Student: The target is a recombinase family protein from bacteria.
Target sequence: MKKVAIYARVSTTDKEQDLDTQLIPLQEYVKSRGWEVFRVYSDKVSGATEKRQELSELMEGAYKRLFDIVLVYRFDRFARSTKHLIASLEEFSSLGIDFISYNENIDTSTPIGKAMFTIISAFAELERSII
Starting antibody Fv, heavy then light chain, each numbered straight along its own sequence: VH: QVQLQESGPGLVKPSETLSLTCAVSGHPLFSFFLWGWIRQPPGRGLEWIGSITASGRTFTNPSLKSRATISVDTSKNQFSLKLNSVTAADTAVYYCARELFWEPGFDYWGQGTLVTVSS VL: DIQLTQSPSFLSASVGDRVTIICRASQGIGSPFAWYQQKPGKAPKLLIYANDYLSSGVPSRFSGSGSGTEFTLTISSLQPEDFATYYCQQDYDDPDTFGQGTKVEIK

Predicted structure:
Amino acid sequence: MKKVAIYARVSTTDKEQDLDTQLIPLQEYVKSRGWEVFRVYSDKVSGATEKRQELSELMEGAYKRLFDIVLVYRFDRFARSTKHLIASLEEFSSLGIDFISYNENIDTSTPIGKAMFTIISAFAELERSII
Amino acid sequence: QVQLQESGPGLVKPSETLSLTCAVSGHPLFSFFLWGWIRQPPGRGLEWIGSITASGRTFTNPSLKSRATISVDTSKNQFSLKLNSVTAADTAVYYCARELFWEPGFDYWGQGTLVTVSS
Amino acid sequence: DIQLTQSPSFLSASVGDRVTIICRASQGIGSPFAWYQQKPGKAPKLLIYANDYLSSGVPSRFSGSGSGTEFTLTISSLQPEDFATYYCQQDYDDPDTFGQGTKVEIK
């Protein structure tokens, strides 16, 4: 049975409904696939002072191999830049952890999802080379 | 406690390869950080050379990308820098450092090692 | 490349003074910004990360602020151990770049 780490992030100015807007679909997505939620990691952060304690704990768990899948609602809740997204996904790949972004329909466990990630990586490298 | 220590030759001849290794203790290199090389020519500022993930993905300063190779050996808890075709302009103190993944910053640094490029 | 320009490059100050160092980016960047202190013969020490977060063990007299193209390091009451060179850093876009440094000396 696959174990899923769910990550969600909201600002302190967002209502609880924004967190539920993220978590309810994600938990249904996990249930529909017969997977198990290992843990929901969530950060409530404010303004420019942004420390992601629960994201750090998720990443520690990834290196301890505590789960098989990382699931987020949108990937911008996970990574603050293309560099950090690419680096994160490559680390997950090396650990055998699949990454799924629900809203963007990115799933690195599928051939299409891997292709989309490869294309995103190539564009990031090409953009850096042209600029 | 996290400690980084640079090692390698302090003198390199022009046109040869500068080669340095950073030994990491007190923390697994196989973790969610980047591992970086930064240099500082004598009396001058800091220049980022590049960073590497535990999986081997590198990010390298475009000004040095044709000459710089960064590698990682997780079994030895070490990462390395090779800089080809050096000139006197590559004379600097070379630092290795741990880079925060989500926030900008290098939070642990080695003591630095001076590498002089001279005949 | 995002170039970081610090001002002033050099300042002379007395113990107890309020010191402000400005770092300007050549284009707008996000909030992730770092500041370092370096004493002669020593490695840089991280002071501020994520724009305004104090690194572990850094005294509260240090603070960071700013957004867009202008970022500021402030020392509210300069102490004898604060005489050093200060660098800013961005990693918003590749390559990571540092400012040229600001040397703070005893008046």
Everything here, structures and outcomes alike, is computed; no binding has been measured. The first round makes two edits together: heavy F59I in CDR-H2 and light Y49L in the framework. Does the pair leave predicted binding intact?

Tutor: No, it is predicted to impair binding, so the starting design stays the current lead. Before the edits, heavy F59 lies against the target's K83 and A87, while light Y49 has no steady contact with the target. The model gives no trustworthy placement for either new side chain, so the new contacts can't be read. Isoleucine is smaller than phenylalanine and not aromatic, which may cost some cover over K83 and A87, but the two edits came together and neither can be blamed alone.

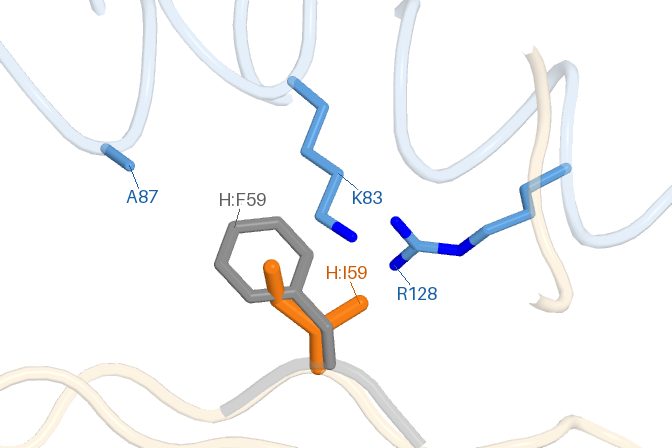
Heavy F59I laid onto the earlier design's pose, near the target's K83, A87 and R128, with the old side chain gray, the new one orange and the target blue. In every panel, a dashed line is a polar contact in that particular model; a bond that most other predictions lack is treated as absent in the text.

Student: Next is heavy A54H, also in CDR-H2. Please excuse the basic question, but what does it do to predicted affinity for the target?

Tutor: It leaves it about where it was, and the edit is not carried forward. Heavy A54 only grazes the target's E91. Heavy H54 makes a hydrogen bond to E91 and rests against it, and heavy F59 now also reaches the target's I86. In exchange, heavy T53 loses its packing against E91, and heavy S55 loses its backbone hydrogen bond to the same residue. The likely reading is a trade: the polar histidine engages an acid that its neighbours were already holding.

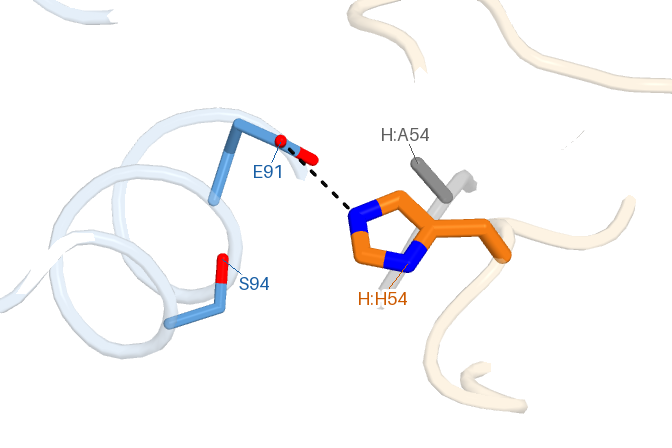
Heavy A54H beside the target's E91 and S94.

Student: Heavy E103N, in CDR-H3, swaps a charged side chain for a neutral polar one. Is it expected to be affinity-enhancing or affinity-reducing?

Tutor: It is expected to be neither, and the current lead is unchanged. Heavy E103 has only faint contact with the target's E50, R52 and R80, and heavy N103 has equally faint contact with E50, K51 and R52. Elsewhere, heavy K65 picks up a salt bridge with the target's E125, with no visible benefit in the prediction. A side chain with so light a hold probably has little to lose when its charge goes.

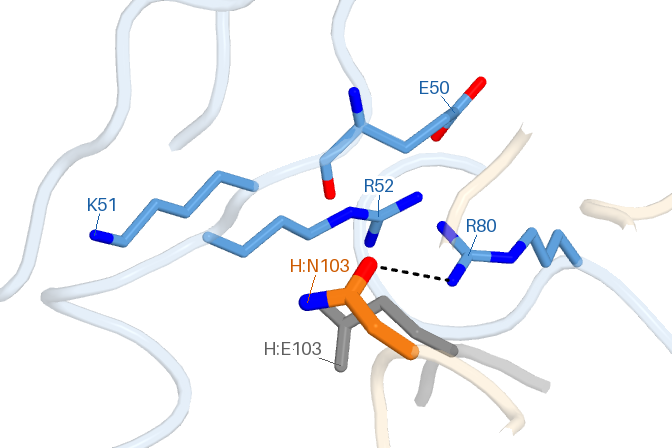
Heavy E103N near the target's E50, K51, R52 and R80.

Student: Over to the light chain, where P32N falls in CDR-L1. Is the variant predicted to bind the target worse?

Tutor: No, better, and it becomes the current lead. Light P32 sits against the target's R80 but offers it no hydrogen bond. Light N32 makes one. CDR-H3 gathers around the same arginine: heavy F101 and E103 form backbone hydrogen bonds to R80, and heavy P104 rests against it, although F101 gives up its backbone bond to the target's H84. A plausible reason is polarity, since an amide side chain can satisfy a charged arginine in a way proline's cannot.

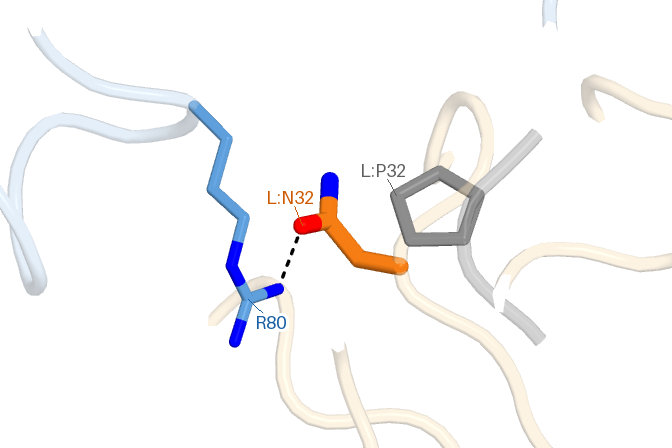
Light P32N at the target's R80.

Student: With N32 in place, light S31F changes the residue next door, which has no steady contact with the target. Is it a predicted upgrade?

Tutor: No, more of a sidegrade, so S31 stays. Light F31 does find something to touch, the target's A48. But alanine is small, so it probably gives a large aromatic ring little to hold.

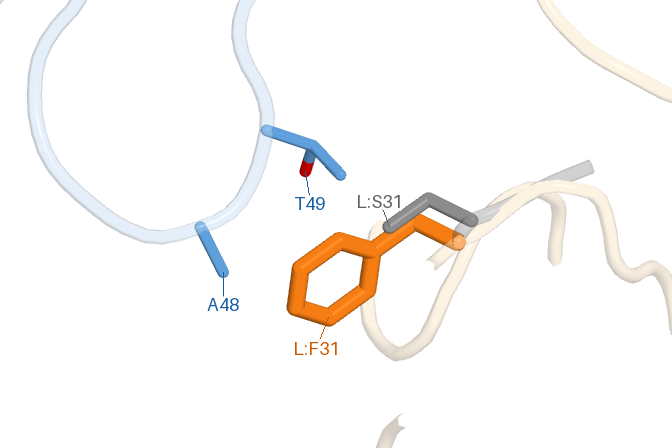
Light S31F near the target's A48 and T49.

Student: Another pair: heavy R57Q in CDR-H2 with light Y92W in CDR-L3. In the current lead, R57 forms salt bridges with the target's E90 and E125. Does the pair leave predicted binding intact?

Tutor: Yes, essentially untouched, though the pair is not adopted. Heavy Q57 gives up both salt bridges and lies against the target's A87 and E90. Light Y92 rests on the target's S81, while light W92 makes only slight contact with R80, S81 and E125. The contacts don't explain why losing two salt bridges costs so little. One edit could also be masking the other.

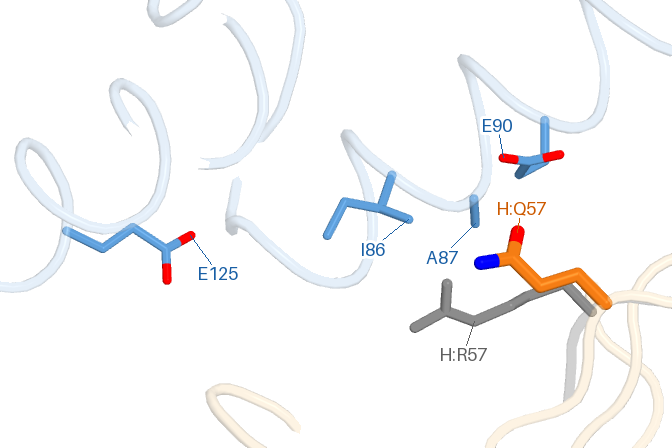
Heavy R57Q near the target's I86, A87, E90 and E125.

Student: Light G28M puts a long, greasy side chain into CDR-L1. This may be another basic question, but what does it do to predicted affinity?

Tutor: It leaves it alone, and G28 is kept. Neither the glycine nor the methionine makes steady contact with the target. The simplest inference is that the position lies too far out for extra size to matter.

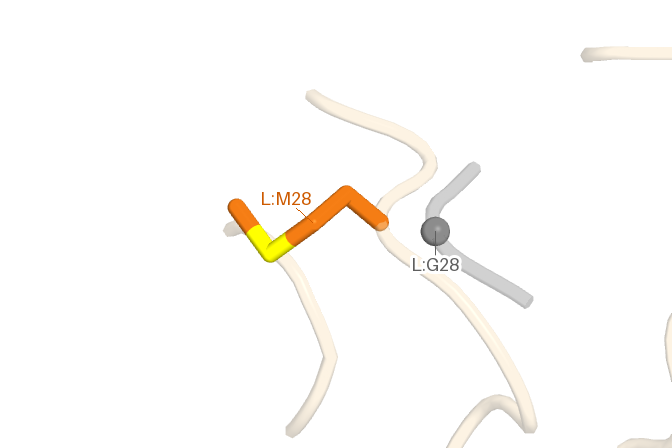
Light G28M, with no target residue close enough to be drawn.

Student: This round returns to heavy position 57 with R57L, paired with heavy W102D in CDR-H3. The second replaces a big aromatic with a small acid. Is the pair expected to be affinity-enhancing or affinity-reducing?

Tutor: It is expected to be enhancing, and both edits join the current lead. Heavy W102 lies against the target's L55, M59 and F78. Heavy D102 keeps the L55 contact and the backbone hydrogen bond to R80, and adds hydrogen bonds to S56 and H84. Heavy L57 drops the salt bridges to E90 and E125 and settles against I86 and E90.

The surroundings shift too. Heavy E99 gains a salt bridge with K83, F101 reaches E91 and E103 reaches K51, while heavy F32 lets go of S88 and E91 and P104 lets go of R80. The small, polar aspartate probably suits S56 and H84, but no round separates the two edits, so the gain belongs to the pair.

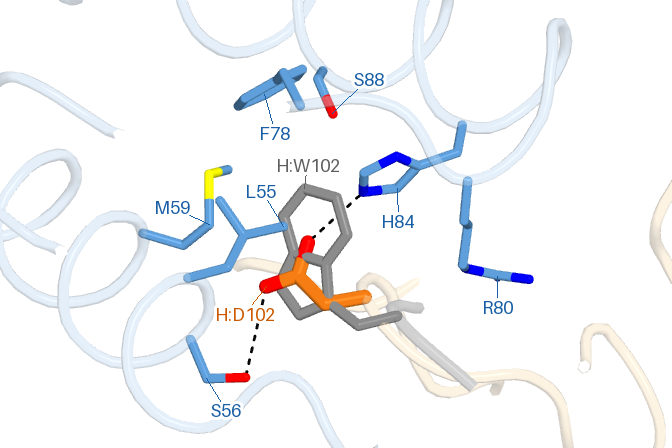
Heavy W102D among the target's L55, S56, M59, F78, R80, H84 and S88.

Student: In CDR-H1, heavy S31 makes a backbone hydrogen bond to the target's Y63. Heavy S31G removes only a small side chain. Is that variant predicted to bind worse?

Tutor: Yes, worse, so S31 stays. Heavy G31 loses the bond to Y63 and merely brushes E91. Heavy F32 also leaves Y63 and turns to F92, and heavy F101 loses E91. Glycine has a backbone as well, so the missing side chain does not directly explain the lost bond. What can be said is that the edit goes with a weaker grip on Y63.

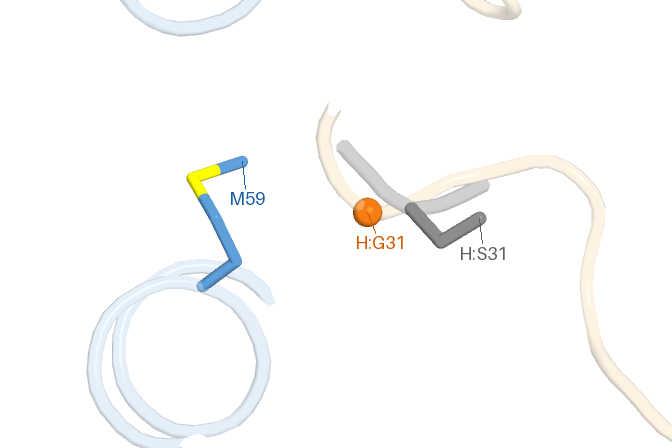
Heavy S31G near the target's M59, with the old binder laid onto the new pose.

Student: Right beside it, heavy F32 rests against the target's M59, E60 and Y63. Is heavy F32L a predicted upgrade?

Tutor: No, a downgrade, and F32 is kept. Heavy L32 touches S56 and M59 but no longer reaches Y63. Heavy F101 moves onto L55 and loses A87, S88 and E91, while heavy D102 gains a hydrogen bond to the backbone of R80 and packs against that residue. Leucine is smaller and lacks the aromatic ring, which probably makes it a poorer partner for Y63.

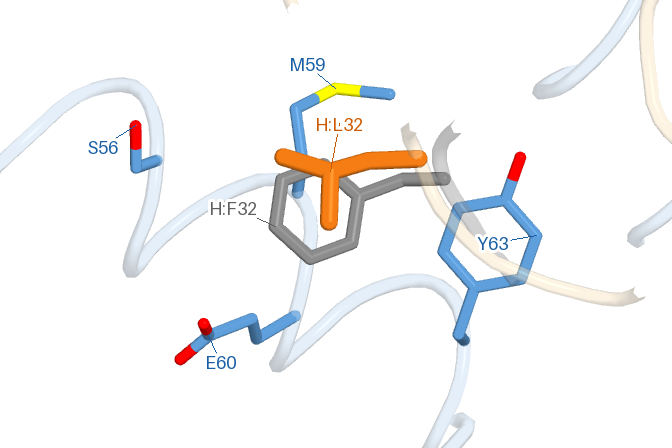
Heavy F32L near the target's S56, M59, E60 and Y63.

Student: Heavy E103N comes up again, but E103 is busier in this lead. It lies against the target's K51, has a salt bridge with R52 and a hydrogen bond to R52's backbone, and makes its own backbone hydrogen bond to R80. Does the edit leave predicted binding intact this time?

Tutor: Yes, essentially untouched, and again it is not carried forward. Heavy N103 keeps only the backbone bond to R80, and light S31 loses a hydrogen bond to the target's E50. On contacts alone a loss would seem likely, and they don't explain why none is predicted. The glutamate's charge appears to be worth little here.

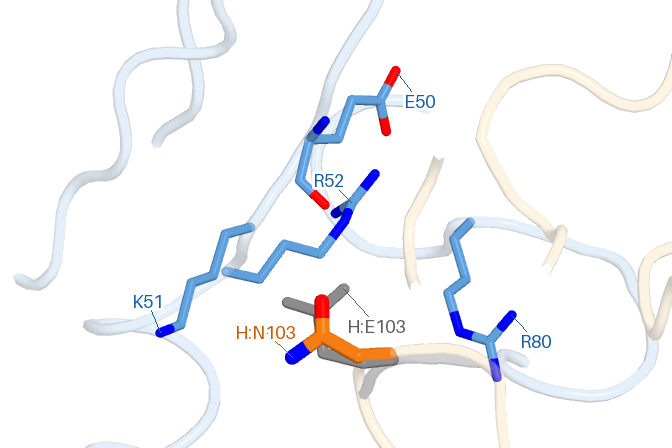
Heavy E103N in the later lead, near the target's E50, K51, R52 and R80.

Student: Heavy L34F, at the end of CDR-H1, enlarges a side chain that just grazes the target's K83. What does it do to predicted affinity?

Tutor: It raises it, and F34 enters the current lead. Heavy F34 lies firmly against K83 and A87, and heavy F32 now also meets E91, F92 and L95. The price is the salt bridge between heavy E99 and K83. The larger aromatic side chain probably fills space that leucine left open.

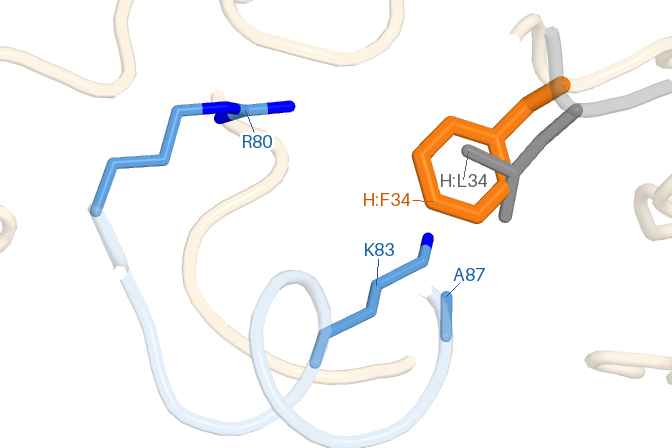
Heavy L34F near the target's R80, K83 and A87.

Student: Light D93, in CDR-L3, has a salt bridge with the target's R128. Is light D93S expected to be affinity-enhancing or affinity-reducing?

Tutor: Neither, by prediction, and D93 remains. Light S93 has no steady contact with the target, so both the salt bridge and the packing on R128 are gone. That suggests this particular charge pair adds little.

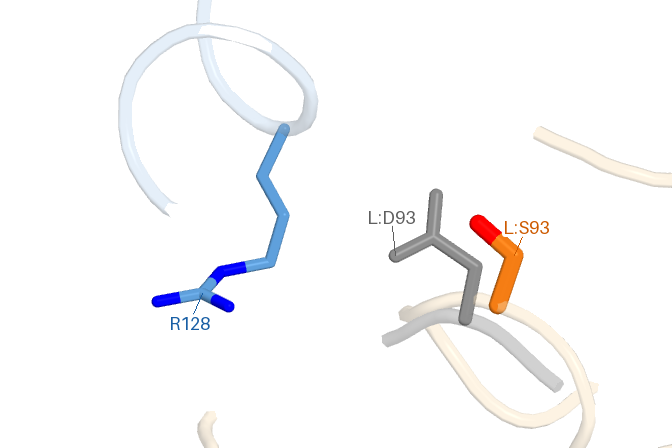
Light D93S near the target's R128.

Student: Heavy P104D is in CDR-H3, where the proline has only slight contact with the target's R80. Is this variant predicted to bind worse?

Tutor: Yes, far worse, so P104 stays. Heavy D104 has no steady contact with the target. Heavy D102 gains packing on H84 and light Y53 gains packing on T49, but the hydrogen bonds from heavy T53 and S55 to E91 disappear. Losing them fits the large drop, though the contacts don't show why an edit at 104 would disturb them.

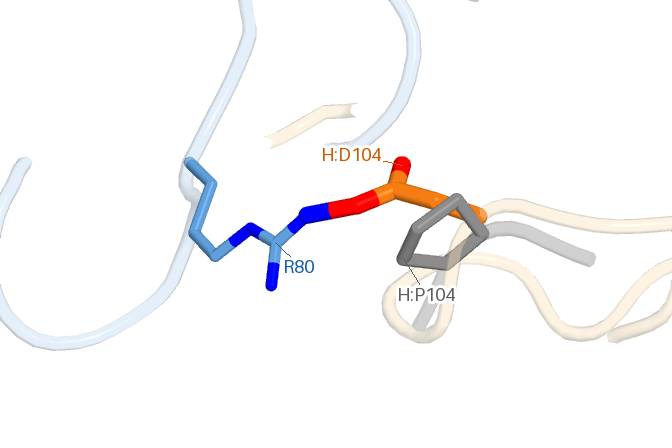
Heavy P104D near the target's R80.

Student: Which design is the overall best, then?

Tutor: The one carrying light P32N with heavy R57L, W102D and L34F. It is predicted to bind far better than the starting design.
Final sequence: VH: QVQLQESGPGLVKPSETLSLTCAVSGHPLFSFFFWGWIRQPPGRGLEWIGSITASGLTFTNPSLKSRATISVDTSKNQFSLKLNSVTAADTAVYYCARELFDEPGFDYWGQGTLVTVSS VL: DIQLTQSPSFLSASVGDRVTIICRASQGIGSNFAWYQQKPGKAPKLLIYANDYLSSGVPSRFSGSGSGTEFTLTISSLQPEDFATYYCQQDYDDPDTFGQGTKVEIK

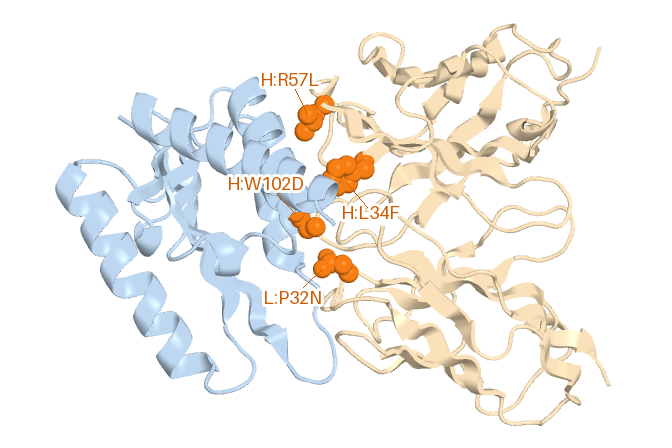
The whole final complex, with the target pale blue, the binder pale orange and the side chains that differ from the start shown as orange spheres.

Student: So what does this target want from a binder?

Tutor: The predictions favor an aromatic heavy-chain surface over the target's helices. Heavy F32 should stay aromatic to cover M59 and Y63, and heavy 34 gains from phenylalanine against K83 and A87. Heavy S31 is best kept, since glycine there goes with losing Y63. Heavy F59 also covers K83 and A87, but its only test was mixed with another edit, so caution is wiser than a rule.

Around R80, a small polar side chain at light 32 is favored over proline. Heavy 102 seems to suit a small acid that reaches S56 and H84, and heavy 57 seems to tolerate a greasy residue in place of arginine, but those two gains were never separated. Heavy T53 and S55 hold E91 and are worth protecting. In the final model, light D94 and D96 also pair with K83, though neither was varied.

What to avoid is aspartate at heavy 104, however slight that proline's own contact looks. It is also unwise to count on every salt bridge: removing those at heavy 103 and light 93 changed little in the predictions. Nor does added bulk at light 28 or 31 promise a gain.